The binder covers a largely helical surface on an ArnR1-like winged helix-turn-helix domain-containing protein from a Candidatus Bathyarchaeota archaeon. The site spans the end of one helix, the loop that follows it, a short piece of strand and one face of a second helix. The binder is a nanobody of 124 residues. All structures and binding effects described here come from computational prediction, and none has been measured in the laboratory.

Target sequence: MVPKKMKRRSKLEIYLDILEAVSKTGKLTHIGNMANLSWKDAVKHLEFLKNKGFVETVKTGNGREEYKLTQKGYEALETLQKITDALAPKLTY

Starting nanobody: QVQLVESGGGLVQPGGSLRLSCAASGFSLRYASSAWFRQAPGKEREGVSWLYAADDSLTYVDSVKDRFTISRHNANNTVYLQMNMLKPEDTAIYYCAAVYTHDDVRRPSEFAYWGQGTQVTVSS

The predicted pose of the binder on its target:
């Protein structure tokens, strides 16, 4: 568990976390929990990503709306993950 | 350009083992649901094993449960099928398939990308 200090993520780190969460679940509450965001912040960022074409909403068989990544969203997720992996500190202990 | 390439097939005696590999390029298996399908001569293509993107859970068809293990290695963008205690009825062409979705997918029509297949033959 990450300590509860006043640690701020960059906007790109937040979007990486959200894109990864959406790749695993379409449910808003699960996305917020996985990305460590409040409900309001999750909605705000998801709407931004939707407007940019990275995320879309679809209706399930029971009429509920769920979030999904677009193809553009998956490409962004892969690119951000590669950059993050390349820049990660290396600890060999 | 998305490619899935299977390897590791061959001829093996009953009771033997094989490890199939499915290497992906132009596509990240880390975020995809993956599956192995097989098709024996004169039979319909059937699902063998599934790895789901949403929760990384694994499912197997009953006939291979406890003998086959699906796994994914993100570092080399490869999915594997470890096949132990092989039987003549496991003889088939094995196909790797993948799709970007967090939905439960199971049928061949639900997968977007396919390899060309690798032959597995189990005979004495």
């Amino acid at each position: 568990m990450v300590p509860k200090k006043m640690k701020r993520r960059s906007k790109l780190e937040i979007y990486l976390d959200i894109l990864e969460a959406v790749s695993k679940t379409g449910k808003l509450t699960h996305i917020g929990n996985m990305a460590n965001l409040s409900w309001k912040d999750a909605v705000k960022h998801l709407e931004f990503l939707k407007n940019k074409g990275f995320v879309e909403t679809v209706k399930t068989g029971n009429g509920r709306e769920e979030y999904k990544l677009t193809q553009k969203g998956y490409e962004a997720l892969e690119t951000l993950q590669k950059i993050t992996d390349a820049l990660a500190p290396k600890l060999t202990y | 350009q998305v490619q899935l390439v299977e390897s590791g097939g061959g001829l093996v005696q009953p009771g033997g083992s094989l490890r199939l590999s499915c290497a992906a390029s132009g596509f990240s298996l880390r975020y995809a649901s993956s599956a192995w399908f097989r098709q024996a001569p004169g039979k319909e293509r059937e699902g063998v094993s599934w790895l789901y993107a949403a929760d990384d859970s694994l499912t197997y068809v009953d006939s291979v449960k406890d003998r086959f293990t699906i796994s994914r290695h993100n570092a080399n963008n490869t999915v594997y099928l470890q096949m132990n205690m092989l039987k003549p009825e496991d003889t088939a062409i094995y196909y790797c398939a993948a799709v970007y979705t967090h939905d439960d997918v199971r049928r061949p029509s639900e997968f977007a990308y396919w390899g060309q297949g690798t032959q597995v033959t189990v005979s004495s």

Residues are numbered sequentially along each chain, without an antibody numbering scheme. In the starting model, CDR1 of the binder lies along the target's second helix, from Tyr74 to Asp85. CDR2 touches the target's Lys24, while CDR3 reaches Ser23 to Thr25, Tyr67, Lys68 and Tyr74. Each mutant is built from the best design so far, called the parent sequence, and is compared with it. All changes are in the binder.

## Mutant 1: positions 31 and 100

The predicted affinity of the Tyr31→Leu/Tyr100→Asp mutant sinks far below that of the parent sequence. In the parent, Tyr31 of CDR1 lies against the target's Tyr74, Leu77 and Gln81 and hydrogen-bonds to Gln81, while Tyr100 of CDR3 also rests on Tyr74. The mutant cannot be placed reliably, so its contacts are unknown. Leucine lacks the ring and hydroxyl, and aspartate brings negative charge near the target's Glu78; either could be responsible.

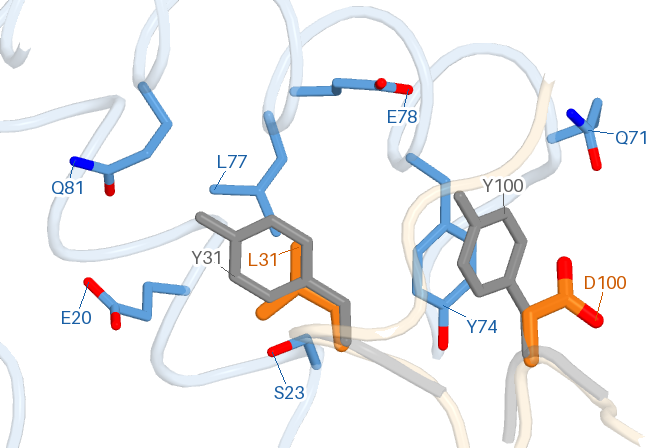
Tyr31→Leu/Tyr100→Asp overlaid on the parent's pose, with old side chains in gray, new ones in orange and target residues, including Tyr74, Leu77 and Gln81, in blue. In every panel, a dashed line is a polar contact in that particular model; some don't hold up in repeat predictions, and the text doesn't count them.

## Mutant 2: positions 30 and 31

When Arg30→Lys/Tyr31→Ser is introduced into the parent sequence, predicted binding declines steeply. Arg30 in CDR1 originally touches the target's Gln81 and forms a salt bridge with Asp85. Lysine keeps that charge, whereas serine gives up nearly all the bulk of Tyr31. The serine is therefore the likelier cause, although no dependable pose emerges to show it.

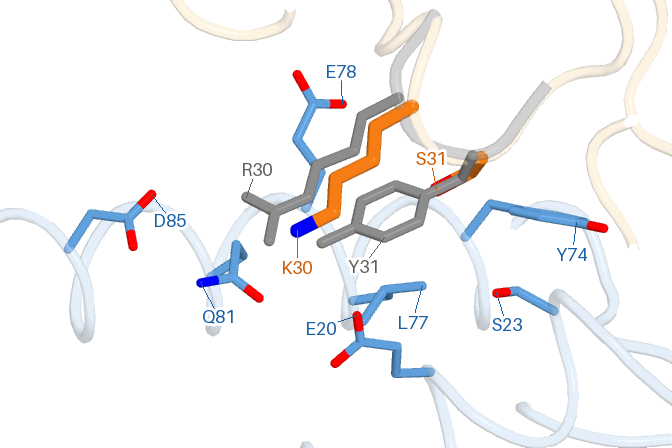
Arg30→Lys/Tyr31→Ser laid onto the parent's pose, near the target's Tyr74, Leu77, Gln81 and Asp85.

## Mutant 3: positions 54 and 102

With Ala54→Gly/His102→Asn in the binder, computed affinity for the target falls. Ala54 of CDR2 only grazes the target's Lys24, but His102 of CDR3 nestles against Ser23, Lys24, Thr25 and Lys68 and hydrogen-bonds to the Tyr67 backbone. Glycine may loosen CDR2, and asparagine offers less surface than histidine. The mutant's placement is uncertain, and the two effects cannot be separated.

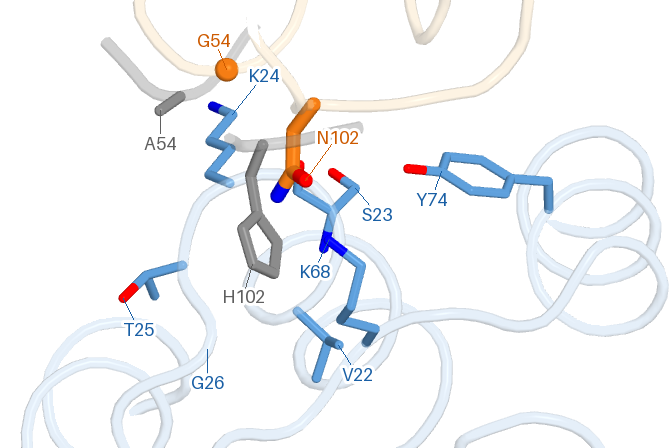
Ala54→Gly/His102→Asn beside the target's Ser23, Lys24, Thr25 and Lys68.

## Mutant 4: positions 29 and 103

For Leu29→Phe/Asp103→Glu, the prediction is essentially unchanged binding. Position 29 in CDR1 makes no lasting contact with the target as either residue. In CDR3, the longer glutamate loses the salt bridge that Asp103 makes with the target's Lys68, and His102 also parts from that lysine. The bridge thus seems dispensable in this setting, perhaps because exposed charges are well satisfied by water. Neither change is kept.

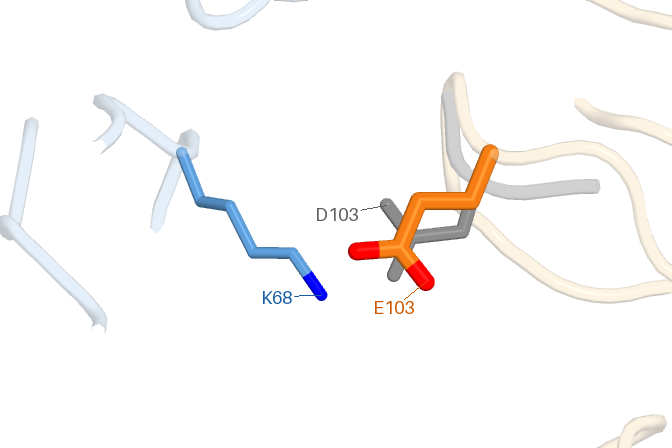
Asp103→Glu and the target's Lys68.

## Mutant 5: positions 28 and 102

In the presence of Ser28→Thr/His102→Gln, modelled binding appears diminished. Ser28 of CDR1 touches the target's Glu78, and threonine adds a branch close to the backbone there. Glutamine can form hydrogen bonds, but it is more flexible than His102 and may fit less well beside the target's Ser23 and Thr25. Without a trustworthy pose, both explanations remain conjecture.

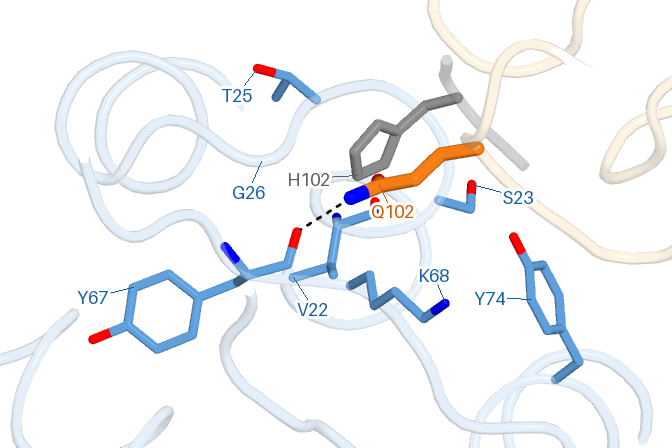
His102→Gln among the target's Ser23, Thr25, Tyr67 and Lys68.

## Mutant 6: positions 28 and 100

If the binder carries Ser28→Leu/Tyr100→Arg, it is expected to bind much more strongly. Where Ser28 touches only the target's Glu78, Leu28 extends across Glu78, Gln81 and Lys82, and its backbone hydrogen-bonds to Glu78. Arg100 keeps the tyrosine's contact with the target's Tyr74 and adds a hydrogen bond to Gln71 and a salt bridge with Glu78.

Neighbouring binder residues also adjust. Tyr31 trades contact with Tyr74 for Glu20, the Thr101 backbone bonds to Tyr74, and His102 bonds to the Val22 backbone. Leucine plausibly covers the nonpolar stems of the helix's long side chains while arginine complements its acidic charge, though their separate shares are unknown. This mutant becomes the parent sequence.

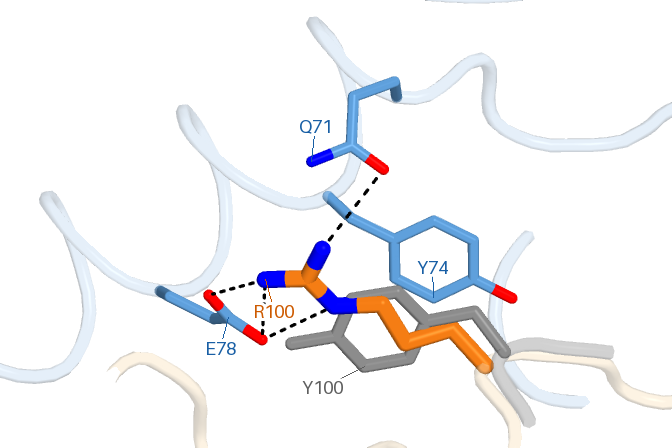
Tyr100→Arg with the target's Gln71, Tyr74 and Glu78.

## Mutant 7: positions 28 and 31

The predicted affinity of the Leu28→Met/Tyr31→Phe mutant stays about level with that of the parent sequence. Met28 retains the leucine's interactions with the target's Glu78 and Gln81 but not Lys82. Phe31 still lies against Glu20, Leu77 and Gln81, without the hydrogen bond to Gln81, and the binder's His102 loses its bond to Val22. The ring at position 31 therefore seems to matter more than the hydroxyl. The parent is retained.

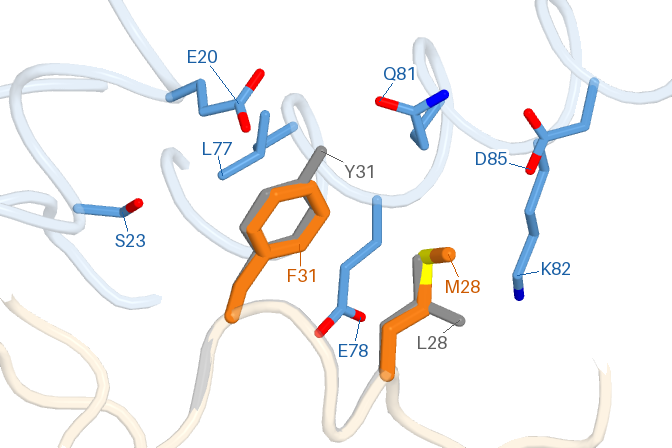
Leu28→Met/Tyr31→Phe against the target's Glu20, Leu77, Glu78, Gln81 and Lys82.

## Mutant 8: positions 31 and 53

Once Tyr31→Leu/Ala53→Gln is introduced, predicted binding drops sharply. The model finds no convincing arrangement for the complex. Leucine is hydrophobic but may not span the target's Glu20, Leu77 and Gln81 as a flat ring does. Ala53 in CDR2 only brushes the target's Lys24, and a larger glutamine could also interfere there.

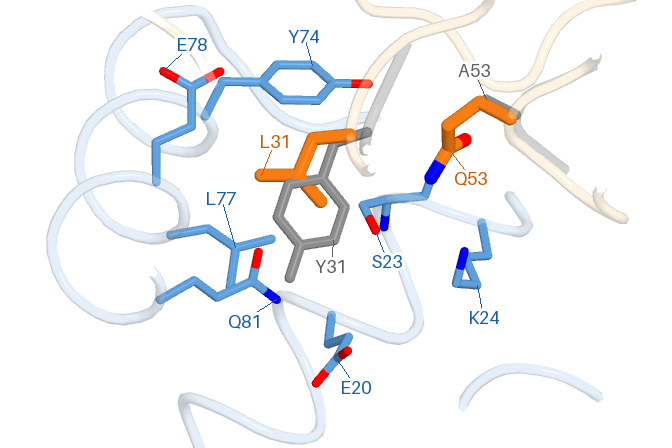
Tyr31→Leu/Ala53→Gln near the target's Glu20, Lys24, Leu77 and Gln81.

## Mutant 9: positions 28 and 101

Putting Leu28→Trp/Thr101→Gly into the binder lowers its computed affinity greatly. Yet Trp28 meets the same target residues as leucine, and Gly101 in CDR3 preserves the backbone hydrogen bond to the target's Tyr74. The binder's Tyr31 shifts toward Tyr74 and Glu78, no longer resting against Gln81, and His102 loses its bond to Val22. These contacts hardly explain so large a loss; crowding by tryptophan or added flexibility from glycine may contribute.

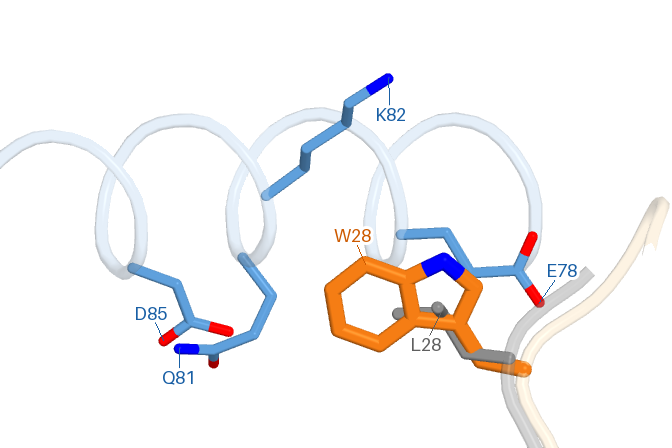
Leu28→Trp beside the target's Glu78, Gln81, Lys82 and Asp85.

## Mutant 10: positions 100 and 103

For Arg100→Tyr/Asp103→Glu, the forecast is much weaker binding. Tyr100 still contacts the target's Tyr74, but it replaces the Glu78 salt bridge with a hydrogen bond and gives up the bond to Gln71. Glu103 only skims Lys68, and the backbone bonds from the binder's Leu28 and Thr101 disappear. Since Glu103 is tolerated in mutant 4, the loss of arginine is the more probable cause.

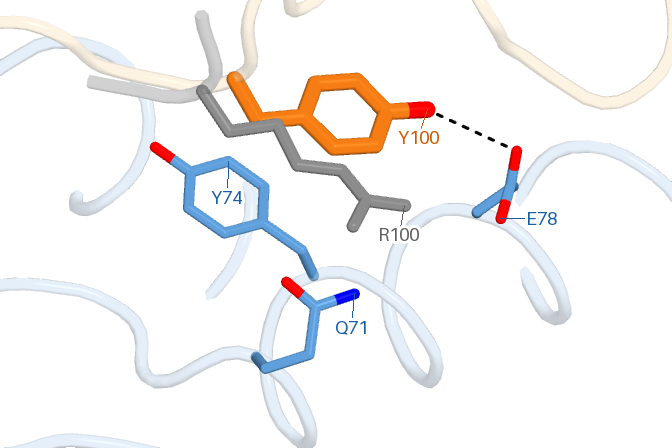
Arg100→Tyr facing the target's Gln71, Tyr74 and Glu78.

## Mutant 11: positions 52 and 102

With Tyr52→Arg/His102→Asn present, modelled binding appears enhanced. In the parent, His102 touches the target's Ser23, Lys24, Thr25 and Lys68 and bonds to the backbones of Val22, Gly26 and Tyr67. Asn102 keeps the Val22 bond and Ser23 contact, hydrogen-bonds to Lys68, and takes over from Thr101 the backbone bond to Tyr74. The binder's Tyr31 regains Tyr74, and Arg100 now leans against Gln71.

Position 52 in CDR2 has no persistent target contact before or after, so any effect it has is presumably indirect. A compact amide may suit the polar groups around position 102, but the same asparagine accompanies a loss in mutant 3, so its value may depend on context. Both changes pass into the new parent sequence.

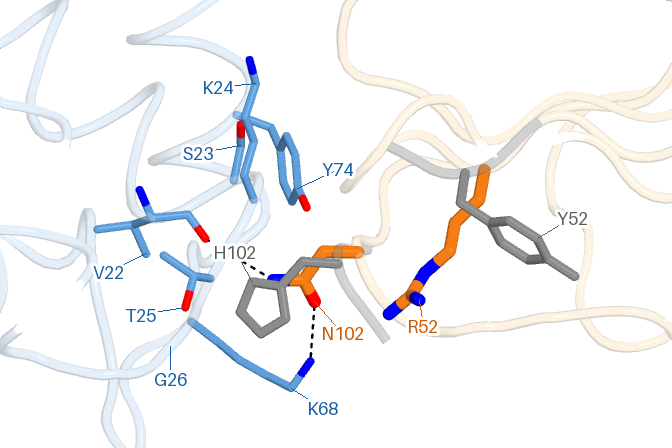
Tyr52→Arg/His102→Asn, with the target's Val22, Ser23, Lys68 and Tyr74.

## Mutant 12: positions 31 and 100

A binder bearing Tyr31→His/Arg100→Val is expected to bind far less strongly. Histidine offers a smaller, more polar ring to the patch formed by the target's Glu20, Tyr74, Leu77 and Gln81. Valine has neither the reach nor the charge to pair with Glu78. The complex is not modelled with confidence, and either change could account for that.

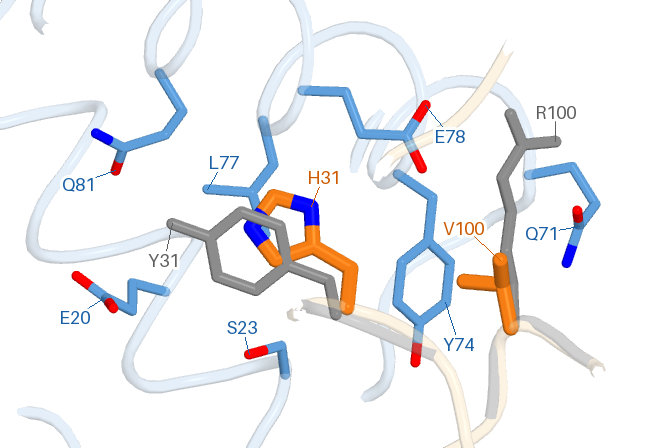
Tyr31→His/Arg100→Val superimposed on the parent's pose, near the target's Glu20, Tyr74, Leu77, Glu78 and Gln81.

## Mutant 13: positions 28 and 31

The computed affinity of the Leu28→Ile/Tyr31→Phe mutant falls well below that of the parent sequence, by a large margin. No reliable pose is obtained. Phe31 is tolerated in mutant 7, which points toward isoleucine, whose branch near the backbone may disturb the fit against the target's Glu78, Gln81 and Lys82. The parent has since changed, however, and the Tyr31 hydrogen bond to Gln81 may now matter more.

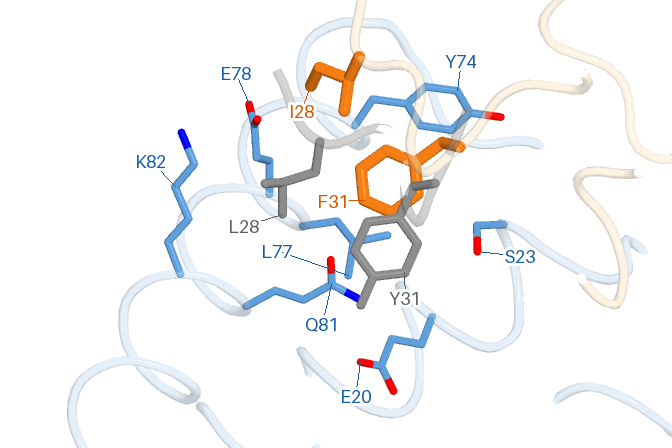
Leu28→Ile/Tyr31→Phe alongside the target's Leu77, Glu78, Gln81 and Lys82.

## Mutant 14: positions 100 and 103

When Arg100→Asn/Asp103→Ser enters the parent sequence, predicted binding weakens severely. The changes remove the charges that pair CDR3 with the target's Glu78 and Lys68, and the binder's position becomes uncertain. As mutant 4 loses the Lys68 bridge without evident cost, the short, neutral Asn100 is the stronger suspect.

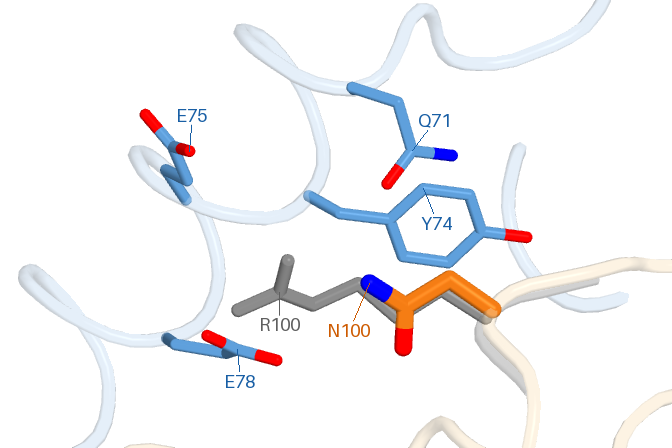
Arg100→Asn laid onto the parent's pose, by the target's Gln71, Tyr74, Glu75 and Glu78.

## Mutant 15: positions 28 and 100

With Leu28→Tyr/Arg100→Glu in the binder, expected affinity falls steeply. The new contacts cannot be established. Glutamate reverses the charge facing the target's Glu78, with Glu75 nearby, so repulsion is plausible. Tyrosine may also be too bulky for the place leucine occupies beside Gln81 and Lys82.

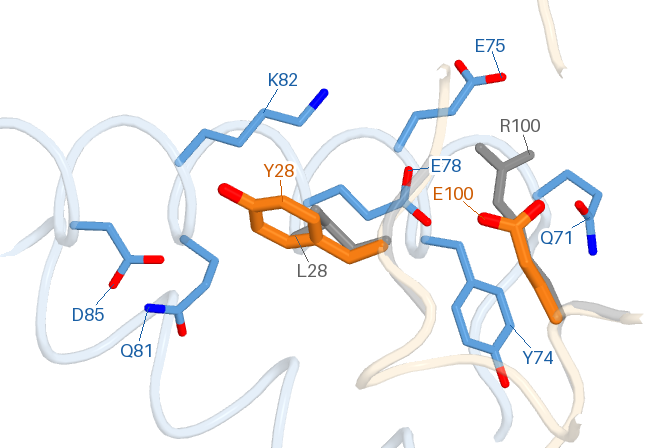
Leu28→Tyr/Arg100→Glu overlaid on the parent's pose, with the target's Tyr74, Glu75, Glu78, Gln81 and Lys82.

## Mutant 16: positions 28 and 100

For Leu28→Met/Arg100→Ser, the predicted result is far poorer binding. The mutant has no well-defined pose. Methionine covers much of the leucine's footprint in mutant 7, so suspicion falls mainly on serine, which is uncharged and probably too short to replace the arginine's contacts with the target's Gln71, Tyr74 and Glu78.

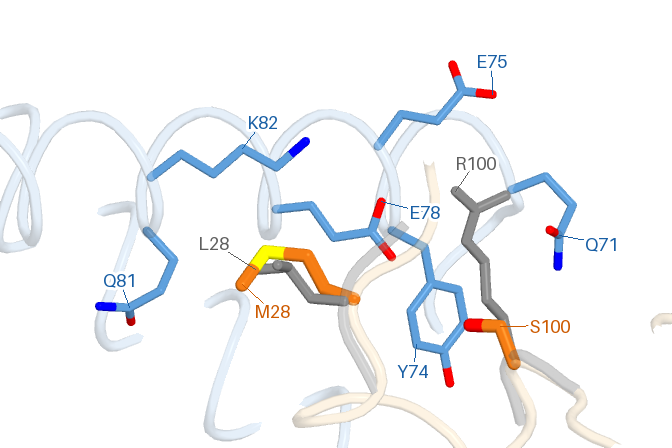
Leu28→Met/Arg100→Ser placed on the parent's pose, near the target's Gln71, Tyr74, Glu78 and Gln81.

## Mutant 17: positions 31 and 102

In the presence of Tyr31→Ile/Asn102→Phe, modelled binding appears greatly reduced. Isoleucine removes the ring that lies against the target's Tyr74, Leu77 and Gln81. Phenylalanine is bulkier than Asn102, and its side chain cannot hydrogen-bond to Lys68 or the Val22 backbone. Either may be damaging, and the pose is too uncertain to distinguish them.

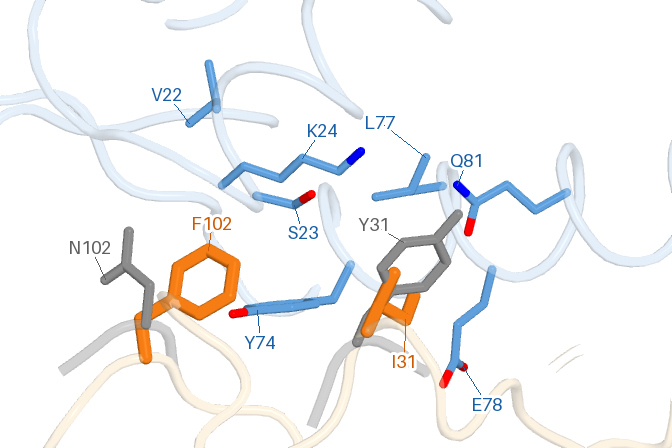
Tyr31→Ile/Asn102→Phe near the target's Val22, Ser23, Tyr74, Leu77 and Gln81.

## The resulting design

The best design overall is mutant 11, which differs from the start by Ser28→Leu/Tyr52→Arg/Tyr100→Arg/His102→Asn. Its predicted binding is far better than that of the starting nanobody, although its interface is modelled with only moderate confidence.

Final sequence: QVQLVESGGGLVQPGGSLRLSCAASGFLLRYASSAWFRQAPGKEREGVSWLRAADDSLTYVDSVKDRFTISRHNANNTVYLQMNMLKPEDTAIYYCAAVRTNDDVRRPSEFAYWGQGTQVTVSS

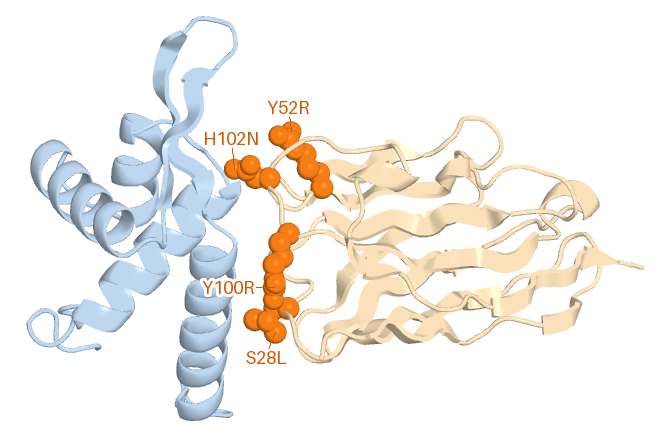
The whole final complex, with the target in pale blue, the binder in pale orange and side chains that differ from the start as orange spheres.

The predictions favor a binder that grips the target's helix from Gln71 to Lys82 through positions 28, 31 and 100. Position 100 is best served by arginine, long enough to lie along Tyr74 and positively charged to pair with Glu78. Position 31 calls for a six-membered aromatic ring against Glu20, Tyr74, Leu77 and Gln81, with tyrosine the safest choice. Position 28 suits leucine, or possibly methionine, across Glu78 and Gln81.

Toward the other side of the site, the models favor a compact hydrogen-bonding residue at binder position 102, here asparagine in the company of Arg52. The binder's Asp103 pairs with the target's Lys68, though this seems less critical. Arg30, which now pairs with Glu20, and Ala54, which rests on Lys24, complete the interface.

The predictions argue against short, neutral or acidic residues at position 100, and against aliphatic, small or histidine side chains at 31. They also disfavor large aromatic or β-branched residues at 28 and a bulky nonpolar ring at 102. Because every mutant carries a pair of changes, these preferences are inferences from the series as a whole.